User: Which surface does this nanobody cover? Its target is an FeS cluster biogenesis domain-containing protein from Gammaproteobacteria.

Target: MITISPRAAEQIRFSAKQSNAENMSLRIAAKVAIDESIEYGLGFDEEKEGDLKFTIEGINILIAPSSAEHLHGAHLDFVELEPGNANFIFQNPNDPNYKPPKEDDEQE

Starting nanobody: QVQLQESGGGLVQPGGSLRLSCAASGFTIGNNKMYWVRQAPEKGLEWVSTINPGYGDTYYKDSVKGRFTVSRDNAKNTLYLQMNSLKPEDAAQYYCAALLPVGIFPVNYRGQGTQVTVSS

A model of the two together, with the target as the first chain:
Amino acid sequence: MITISPRAAEQIRFSAKQSNAENMSLRIAAKVAIDESIEYGLGFDEEKEGDLKFTIEGINILIAPSSAEHLHGAHLDFVELEPGNANFIFQNPNDPNYKPPKEDDEQE
Amino acid sequence: QVQLQESGGGLVQPGGSLRLSCAASGFTIGNNKMYWVRQAPEKGLEWVSTINPGYGDTYYKDSVKGRFTVSRDNAKNTLYLQMNSLKPEDAAQYYCAALLPVGIFPVNYRGQGTQVTVSS
């Protein structure tokens, strides 16, 4: 199941207002590219037949069945990598380009 | 699709130098904001340096100014971090990051990182 941080949800609501999309849901898409990386989609959309629907942090989420297996355990956050500039990031264990922080100490 | 591959990490003595590389594919690095961030064990991500798109203005965390230099080679689509006068406190996993559009949203992408170890 995908998760969304409270900070990400707040930003999504602001973006919906700016885009006149407050009556729409957030579509999160994912597919495996030829190089085995995940190709993401993120935008406002209307519900389509067959969509999985979730409400997470007060955000209505749409995920096509074909995307769902690639988003399992993924986390959408809104983070400040550069001081003063917060933006979205996907933390997705299904993405080979993403590694969660290691708990073992053999990196030294 | 977007890939970022860091390399060039290793073990150095205090005062030594390393040059990190980040090979990018799926986008043009010169058109996008690029970052170096780092993470020491059991600590959060820490911003190190930024290079802006286009003109390429550079910015650094105060503790690395004068020691680290971010640069890019648009022809090779590669970002660099030259690290001089390394200190034990610089030891961390170093990540290349990019700010890219995904639909209507800007999204940060991060690579897998490369380890920098500074032994005293």
């Amino acid at each position: 199941m995908i998760t969304i941080s409270p900070r990400a949800a707040e930003q999504i609501r602001f973006s919906a207002k700016q885009s006149n999309a407050e009556n729409m849901s957030l579509r999160i898409a994912a597919k495996v590219a030829i190089d085995e990386s995940i190709e993401y989609g993120l935008g406002f959309d209307e519900e389509k037949e067959g969509d999985l629907k979730f409400t997470i942090e007060g955000i209505n989420i749409l995920i096509a069945p074909s995307s769902a297996e690639h988003l399992h355990g993924a986390h959408l956050d809104f983070v400040e990598l550069e001081p003063g500039n917060a933006n979205f990031i996907f933390q997705n264990p299904n993405d080979p380009n993403y590694k969660p922080p290691k708990e073992d100490d053999e990196q030294e | 699709q977007v890939q970022l591959q860091e390399s060039g990490g290793g073990l150095v003595q205090p005062g030594g130098s390393l040059r990190l590389s980040c090979a990018a594919s799926g986008f043009t690095i010169g058109n996008n904001k690029m970052y170096w961030v780092r993470q020491a064990p059991e600590k959060g991500l820490e911003w190190v340096s930024t290079i802006n798109p286009g003109y390429g203005d550079t910015y650094y965390k105060d503790s690395v100014k004068g020691r680290f230099t971010v640069s890019r080679d648009n022809a090779k689509n590669t970002l660099y971090l030259q690290m001089n006068s390394l200190k034990p406190e610089d030891a961390a996993q170093y990540y290349c990051a990019a700010l890219l559009p995904v639909g209507i949203f800007p999204v940060n992408y991060r690579g897998q990182g490369t380890q920098v170890t500074v032994s005293s």

Reply: It covers a largely hydrophobic patch of strands, including target Tyr40, Leu42, Phe44, Phe88 and Phe90, mainly with CDR3. Alongside, binder Lys33, Trp47 and Thr50 meet the target loop carrying Glu82. Numbering is sequential along each chain, not by an antibody scheme. All structures and binding effects here are computed, not measured.

User: For round one, tell me plainly whether V102Y with I104T helps or harms binding.

Reply: Harms, severely, in the prediction. Binder Val102 starts against target Tyr40, Gly41 and Leu42, and Ile104 against target Phe44. The variant has no reliable placement. Tyrosine may crowd the first site, or threonine may be too polar for the second. The starting design remains the current lead.

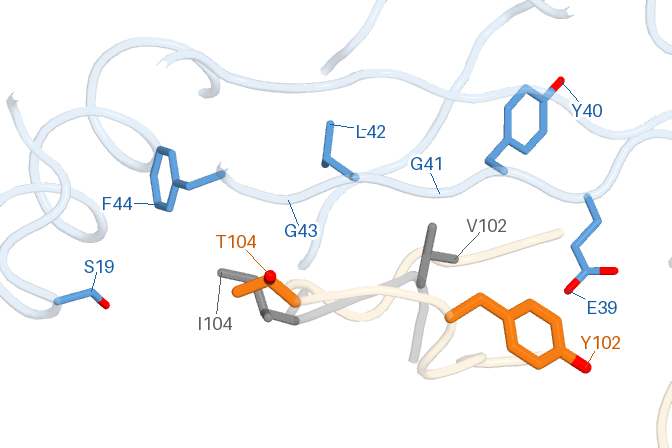
V102Y and I104T near target Tyr40, Leu42 and Phe44, with old side chains gray, new ones orange and target residues blue. Dashes in these pictures mark polar contacts in a single prediction; the text goes by what most predictions agree on, which may be fewer bonds.

User: Which direction does affinity move with G103L and F105M?

Reply: Predicted affinity moves steeply downward, with no trustworthy pose. Binder Phe105 nestles among target Ser15, Leu26, Leu42, Phe44 and Phe88, a pocket that flexible methionine may fill poorly. Binder Gly103 only grazes target Leu42, but leucine could restrict the loop's turn.

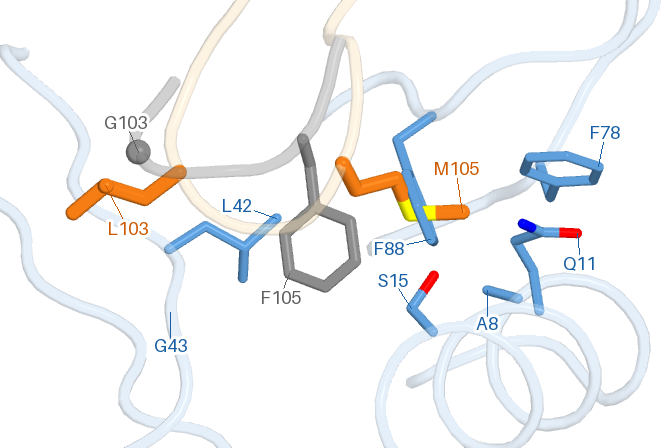
G103L and F105M near target Ser15, Leu42 and Phe88.

User: I104P with P106V: keep or toss?

Reply: Toss; modelled binding is far worse. Binder Ile104 and Pro106 rest on target Phe44 and Asn87, respectively, whereas the variant's placement is uncertain. Moving a rigid proline plausibly reshapes the backbone around binder Phe105.

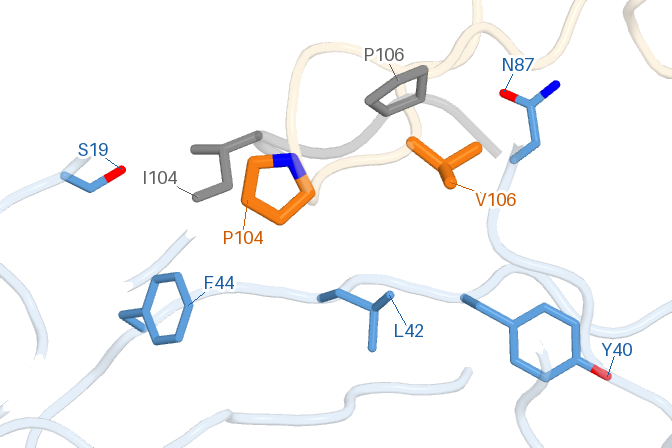
I104P and P106V near target Phe44 and Asn87.

User: Do N108L and Y109F help or harm?

Reply: They help predicted binding, and this becomes the current lead. Binder Leu108 retains asparagine's packing on target Leu81 and Ile89 and its backbone hydrogen bond with target Phe88, while also reaching target Asn87. Binder Phe109 still meets target Tyr40 without the hydroxyl. Less polar side chains may suit this surface, but neither edit is tested alone.

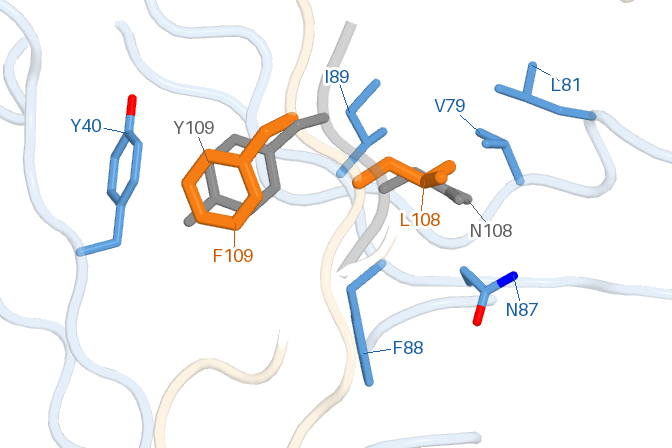
N108L and Y109F near target Tyr40, Leu81, Asn87 and Ile89.

User: Where does affinity go with Y59V, F105Y and L108F?

Reply: Far downward, as computed, and no convincing pose emerges. Tyrosine at binder 105 would push a hydroxyl into a mostly oily pocket, and phenylalanine at 108 may crowd target Leu81 and Ile89. Binder Tyr59 only brushes target Glu82, making it a less obvious cause.

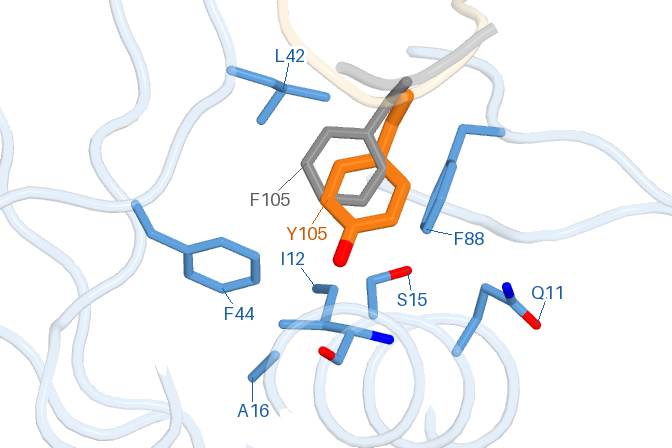
F105Y near target Ser15, Leu42, Phe44 and Phe88.

User: Keep or toss Y59G with V102I?

Reply: Keep; predicted binding improves, and both join the current lead. Binder Ile102 covers target Tyr40, Gly41 and Leu42 as valine does, perhaps more snugly with its extra carbon. Binder Gly59 makes no lasting contact, and Tyr35 eases off target Glu82. Meanwhile, binder Gln3 regains a hydrogen bond to target Asp35, and Gln39 meets target Pro101. Either edit could be responsible.

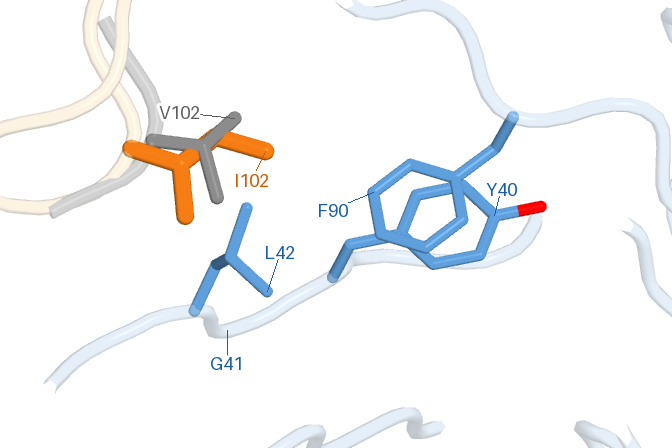
V102I near target Tyr40, Gly41 and Leu42.

User: Is K33D with V107I a help or a harm?

Reply: A large predicted harm, leaving no dependable pose. Binder Lys33 forms a salt bridge with target Glu82, which aspartate would probably repel. Binder Val107 sits against target Phe88 and Phe90, where isoleucine may fit less well.

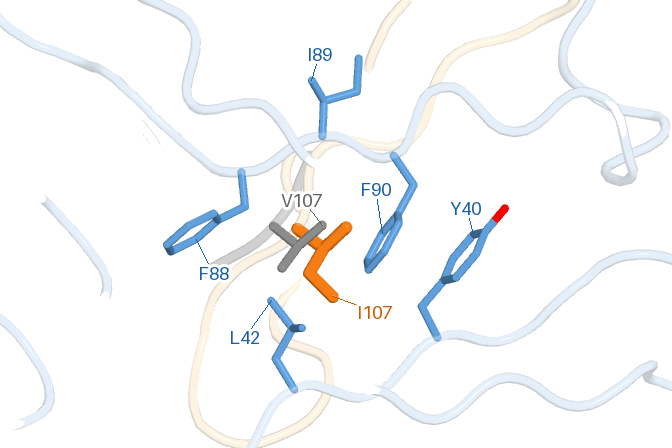
V107I near target Phe88 and Phe90.

User: Which way do I104F and V107Y move affinity?

Reply: Sharply downward in the prediction. Binder Tyr107 keeps valine's partners, adds target Ile89 and hydrogen bonds to the backbone of target Phe90. However, binder 104 loses target Phe44, and Leu108 loses target Asn87. The larger rings may shift the loop, so added contacts need not mean a better fit.

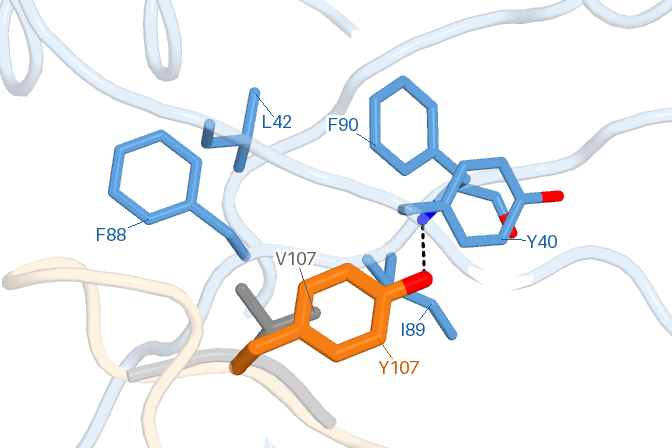
V107Y near target Phe88, Ile89 and Phe90.

User: L99Y and L108P: keep or toss, binding-wise?

Reply: Toss; computed binding worsens greatly, and the nanobody sits differently. Binder 99 leaves target Asn87 for target Lys31, Ala33 and Glu39, hydrogen bonding to the backbone of target Ile34. Binder Pro108 merely skims target Lys31. Proline lacks a backbone NH, which may contribute to the lost pairing with target Phe88.

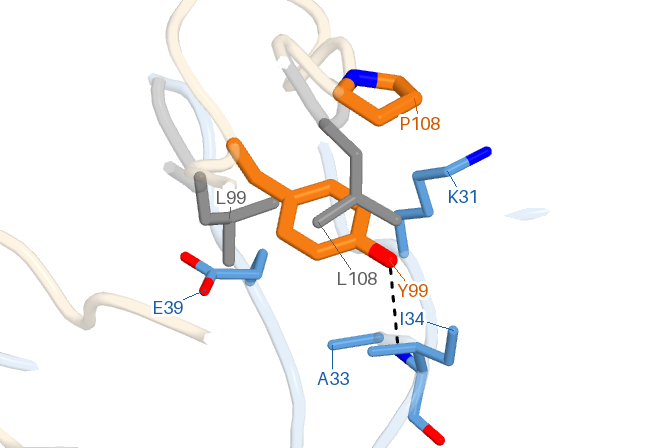
L99Y and L108P near target Lys31, Ala33, Ile34 and Glu39.

User: Tell me whether I102T with G103D helps or harms.

Reply: It harms predicted binding badly, and the pose is unresolved. Threonine puts a hydroxyl where binder Ile102 lies against target Tyr40 and Leu42, while aspartate brings charge near that same leucine. Both are probably costly to bury.

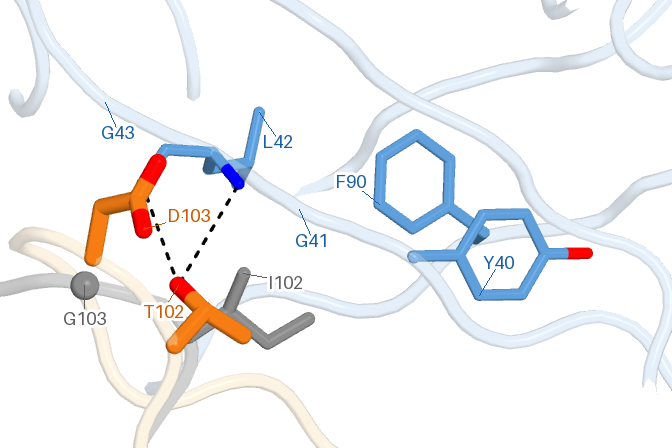
I102T and G103D near target Tyr40, Gly41 and Leu42.

User: What direction does affinity take with Y35F and L108K?

Reply: It is expected to fall a long way, with no credible placement. Lysine would set a charge where binder Leu108 meets target Leu81 and Ile89. That seems the likelier problem, since binder Tyr35 has only glancing contact with target Glu82 and Asn87.

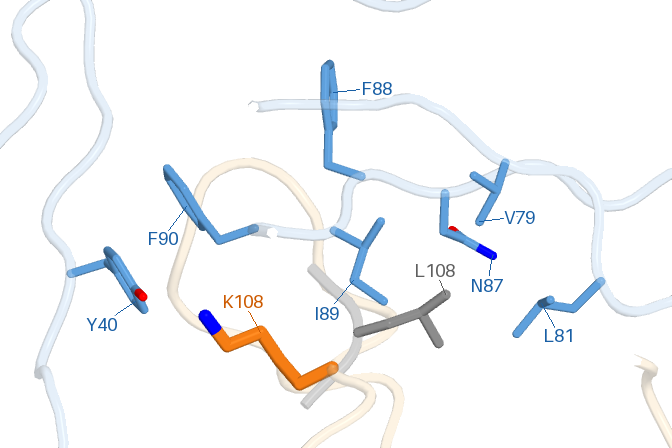
L108K near target Leu81, Asn87 and Ile89.

User: Keep or toss L99D, I104T and L108Y?

Reply: Toss; modelled binding is much weaker, without a settled pose. Binder Leu99, Ile104 and Leu108 offer aliphatic surfaces to target Asn87, Phe44 and Ile89, respectively. Added polarity, or tyrosine's bulk, could spoil that packing.

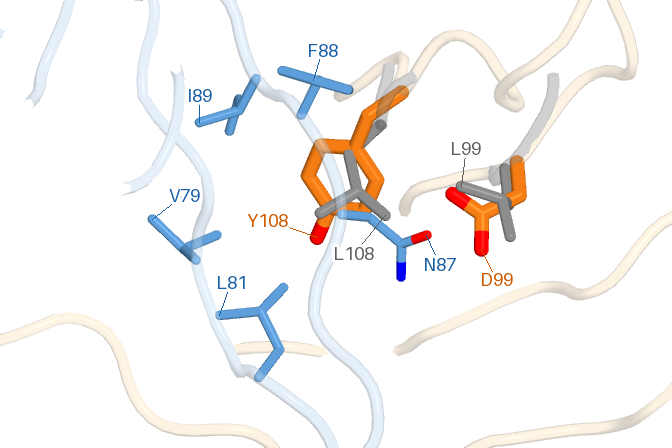
L99D and L108Y near target Leu81, Asn87 and Ile89.

User: Do I102H and L108A help binding or harm it?

Reply: They harm it heavily, by prediction, and the new contacts are uncertain. Histidine is more polar than isoleucine and may sit poorly on target Tyr40 and Leu42. Alanine is probably too short to cover target Leu81 and Ile89 as leucine does.

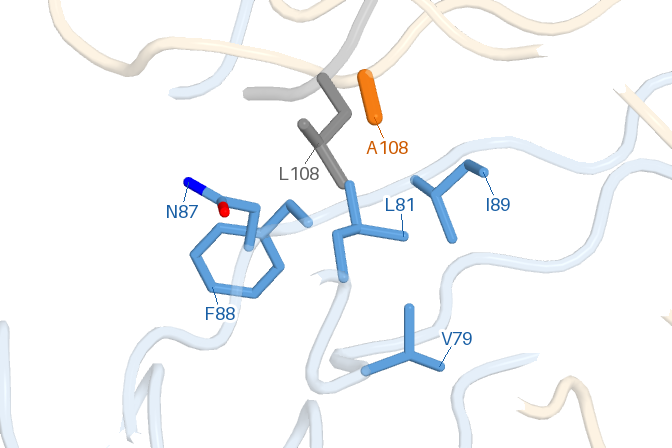
L108A near target Leu81 and Ile89.

User: How does affinity move with L99Y and L108E?

Reply: Computed affinity drops steeply, and the pose changes again. Binder Tyr99 takes the same new partners as in round nine, while Glu108 abandons target Phe88 and just brushes target Lys31. Proline is therefore unnecessary for the shift. The shared tyrosine may drive it, though both variants also lose binder Leu108.

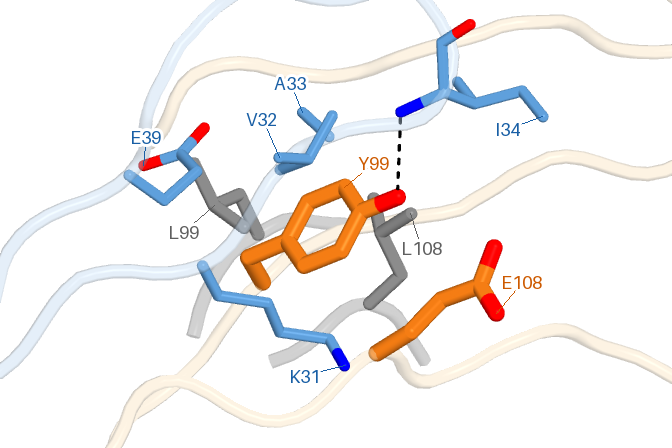
L99Y and L108E near target Lys31, Ala33, Ile34 and Glu39.

User: Y35N with F105M: keep or toss?

Reply: Toss; predicted binding is far poorer, with no firm placement. Binder Tyr35 hardly reaches the target, whereas Phe105 fills the pocket by target Phe44 and Phe88. Both variants containing F105M fare badly, which suggests the ring matters without isolating it.

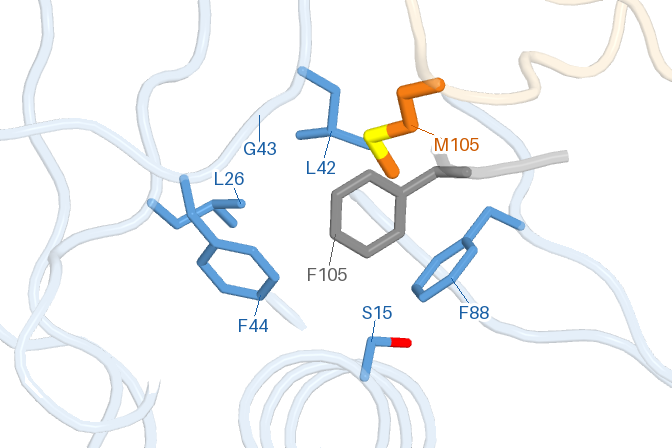
F105M near target Leu26, Leu42, Phe44 and Phe88.

User: Plainly, does K33N with I102V help or harm?

Reply: Harms, by a wide computed margin. Binder Asn33 loses the salt bridge to target Glu82, while Val102 keeps isoleucine's partners. Binder Gln39 leaves target Pro101, and hydrogen bonds gained from binder Val2 to target Asn97 and Thr50 to target Glu82 do not compensate. Since earlier leads tolerate valine, the missing charge is the stronger suspect.

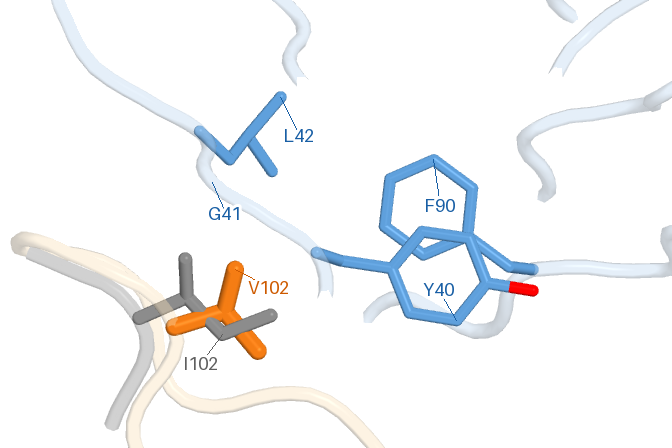
I102V near target Tyr40, Gly41 and Leu42.

User: Which way does affinity go with Y55D, L100I and L108N?

Reply: Upward, in the prediction, making this the current lead. Binder Asn108 gives up target Asn87 but holds target Leu81, Ile89 and the backbone bond with Phe88. Binder 55 and 100 make no stable target contact before or after. Binder Val2 gains a hydrogen bond to target Asn97, Gln3 switches its bond to the backbone of target Asp35 and meets target Ser37, and Gln39 leaves target Pro101. These contacts do not clearly explain the gain.

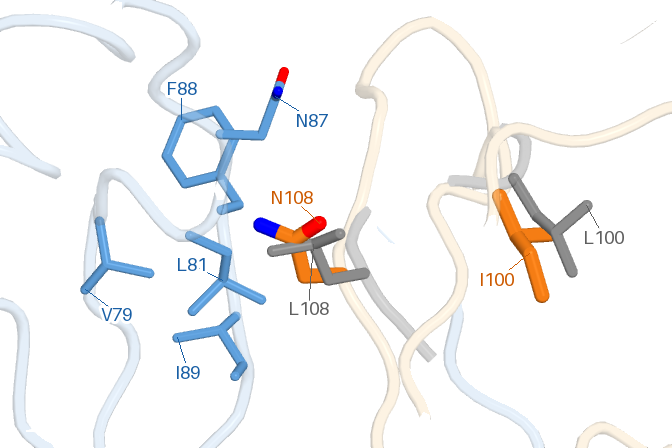
L100I and L108N, with target Leu81, Asn87, Phe88 and Ile89.

User: Which design is best overall?

Reply: That one. It differs from the start by Y55D, Y59G, L100I, V102I and Y109F, and has far better predicted binding and a confidently modelled interface.

Sequence: QVQLQESGGGLVQPGGSLRLSCAASGFTIGNNKMYWVRQAPEKGLEWVSTINPGDGDTGYKDSVKGRFTVSRDNAKNTLYLQMNSLKPEDAAQYYCAALIPIGIFPVNFRGQGTQVTVSS

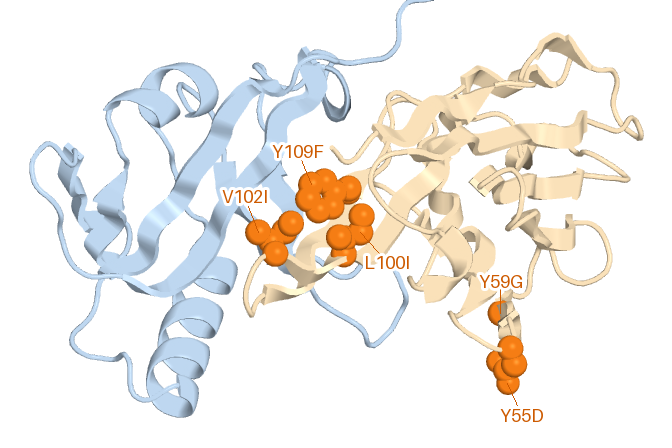
The whole final complex, target pale blue and binder pale orange, with side chains that differ from the start as orange spheres.

User: What does this target want from a binder?

Reply: The predictions favor a closely fitted, mostly hydrophobic CDR3. That means binder Phe105 in the pocket lined by target Leu26, Leu42, Phe44 and Phe88, flanked by branched Ile102, Ile104 and Val107. Binder Leu99 covers target Asn87, and an aromatic ring at 109 meets target Tyr40. Binder 108 accepts medium-sized asparagine or leucine, its backbone paired with target Phe88. At the edge, target Glu82 suits a positive binder Lys33, supported by Trp47 and Thr50.

They disfavor removing that charge, moving prolines, replacing binder Gly103 or Phe105, and putting charges, threonine or large rings at the aliphatic contacts. Every round combines edits, so each single-position preference remains an inference.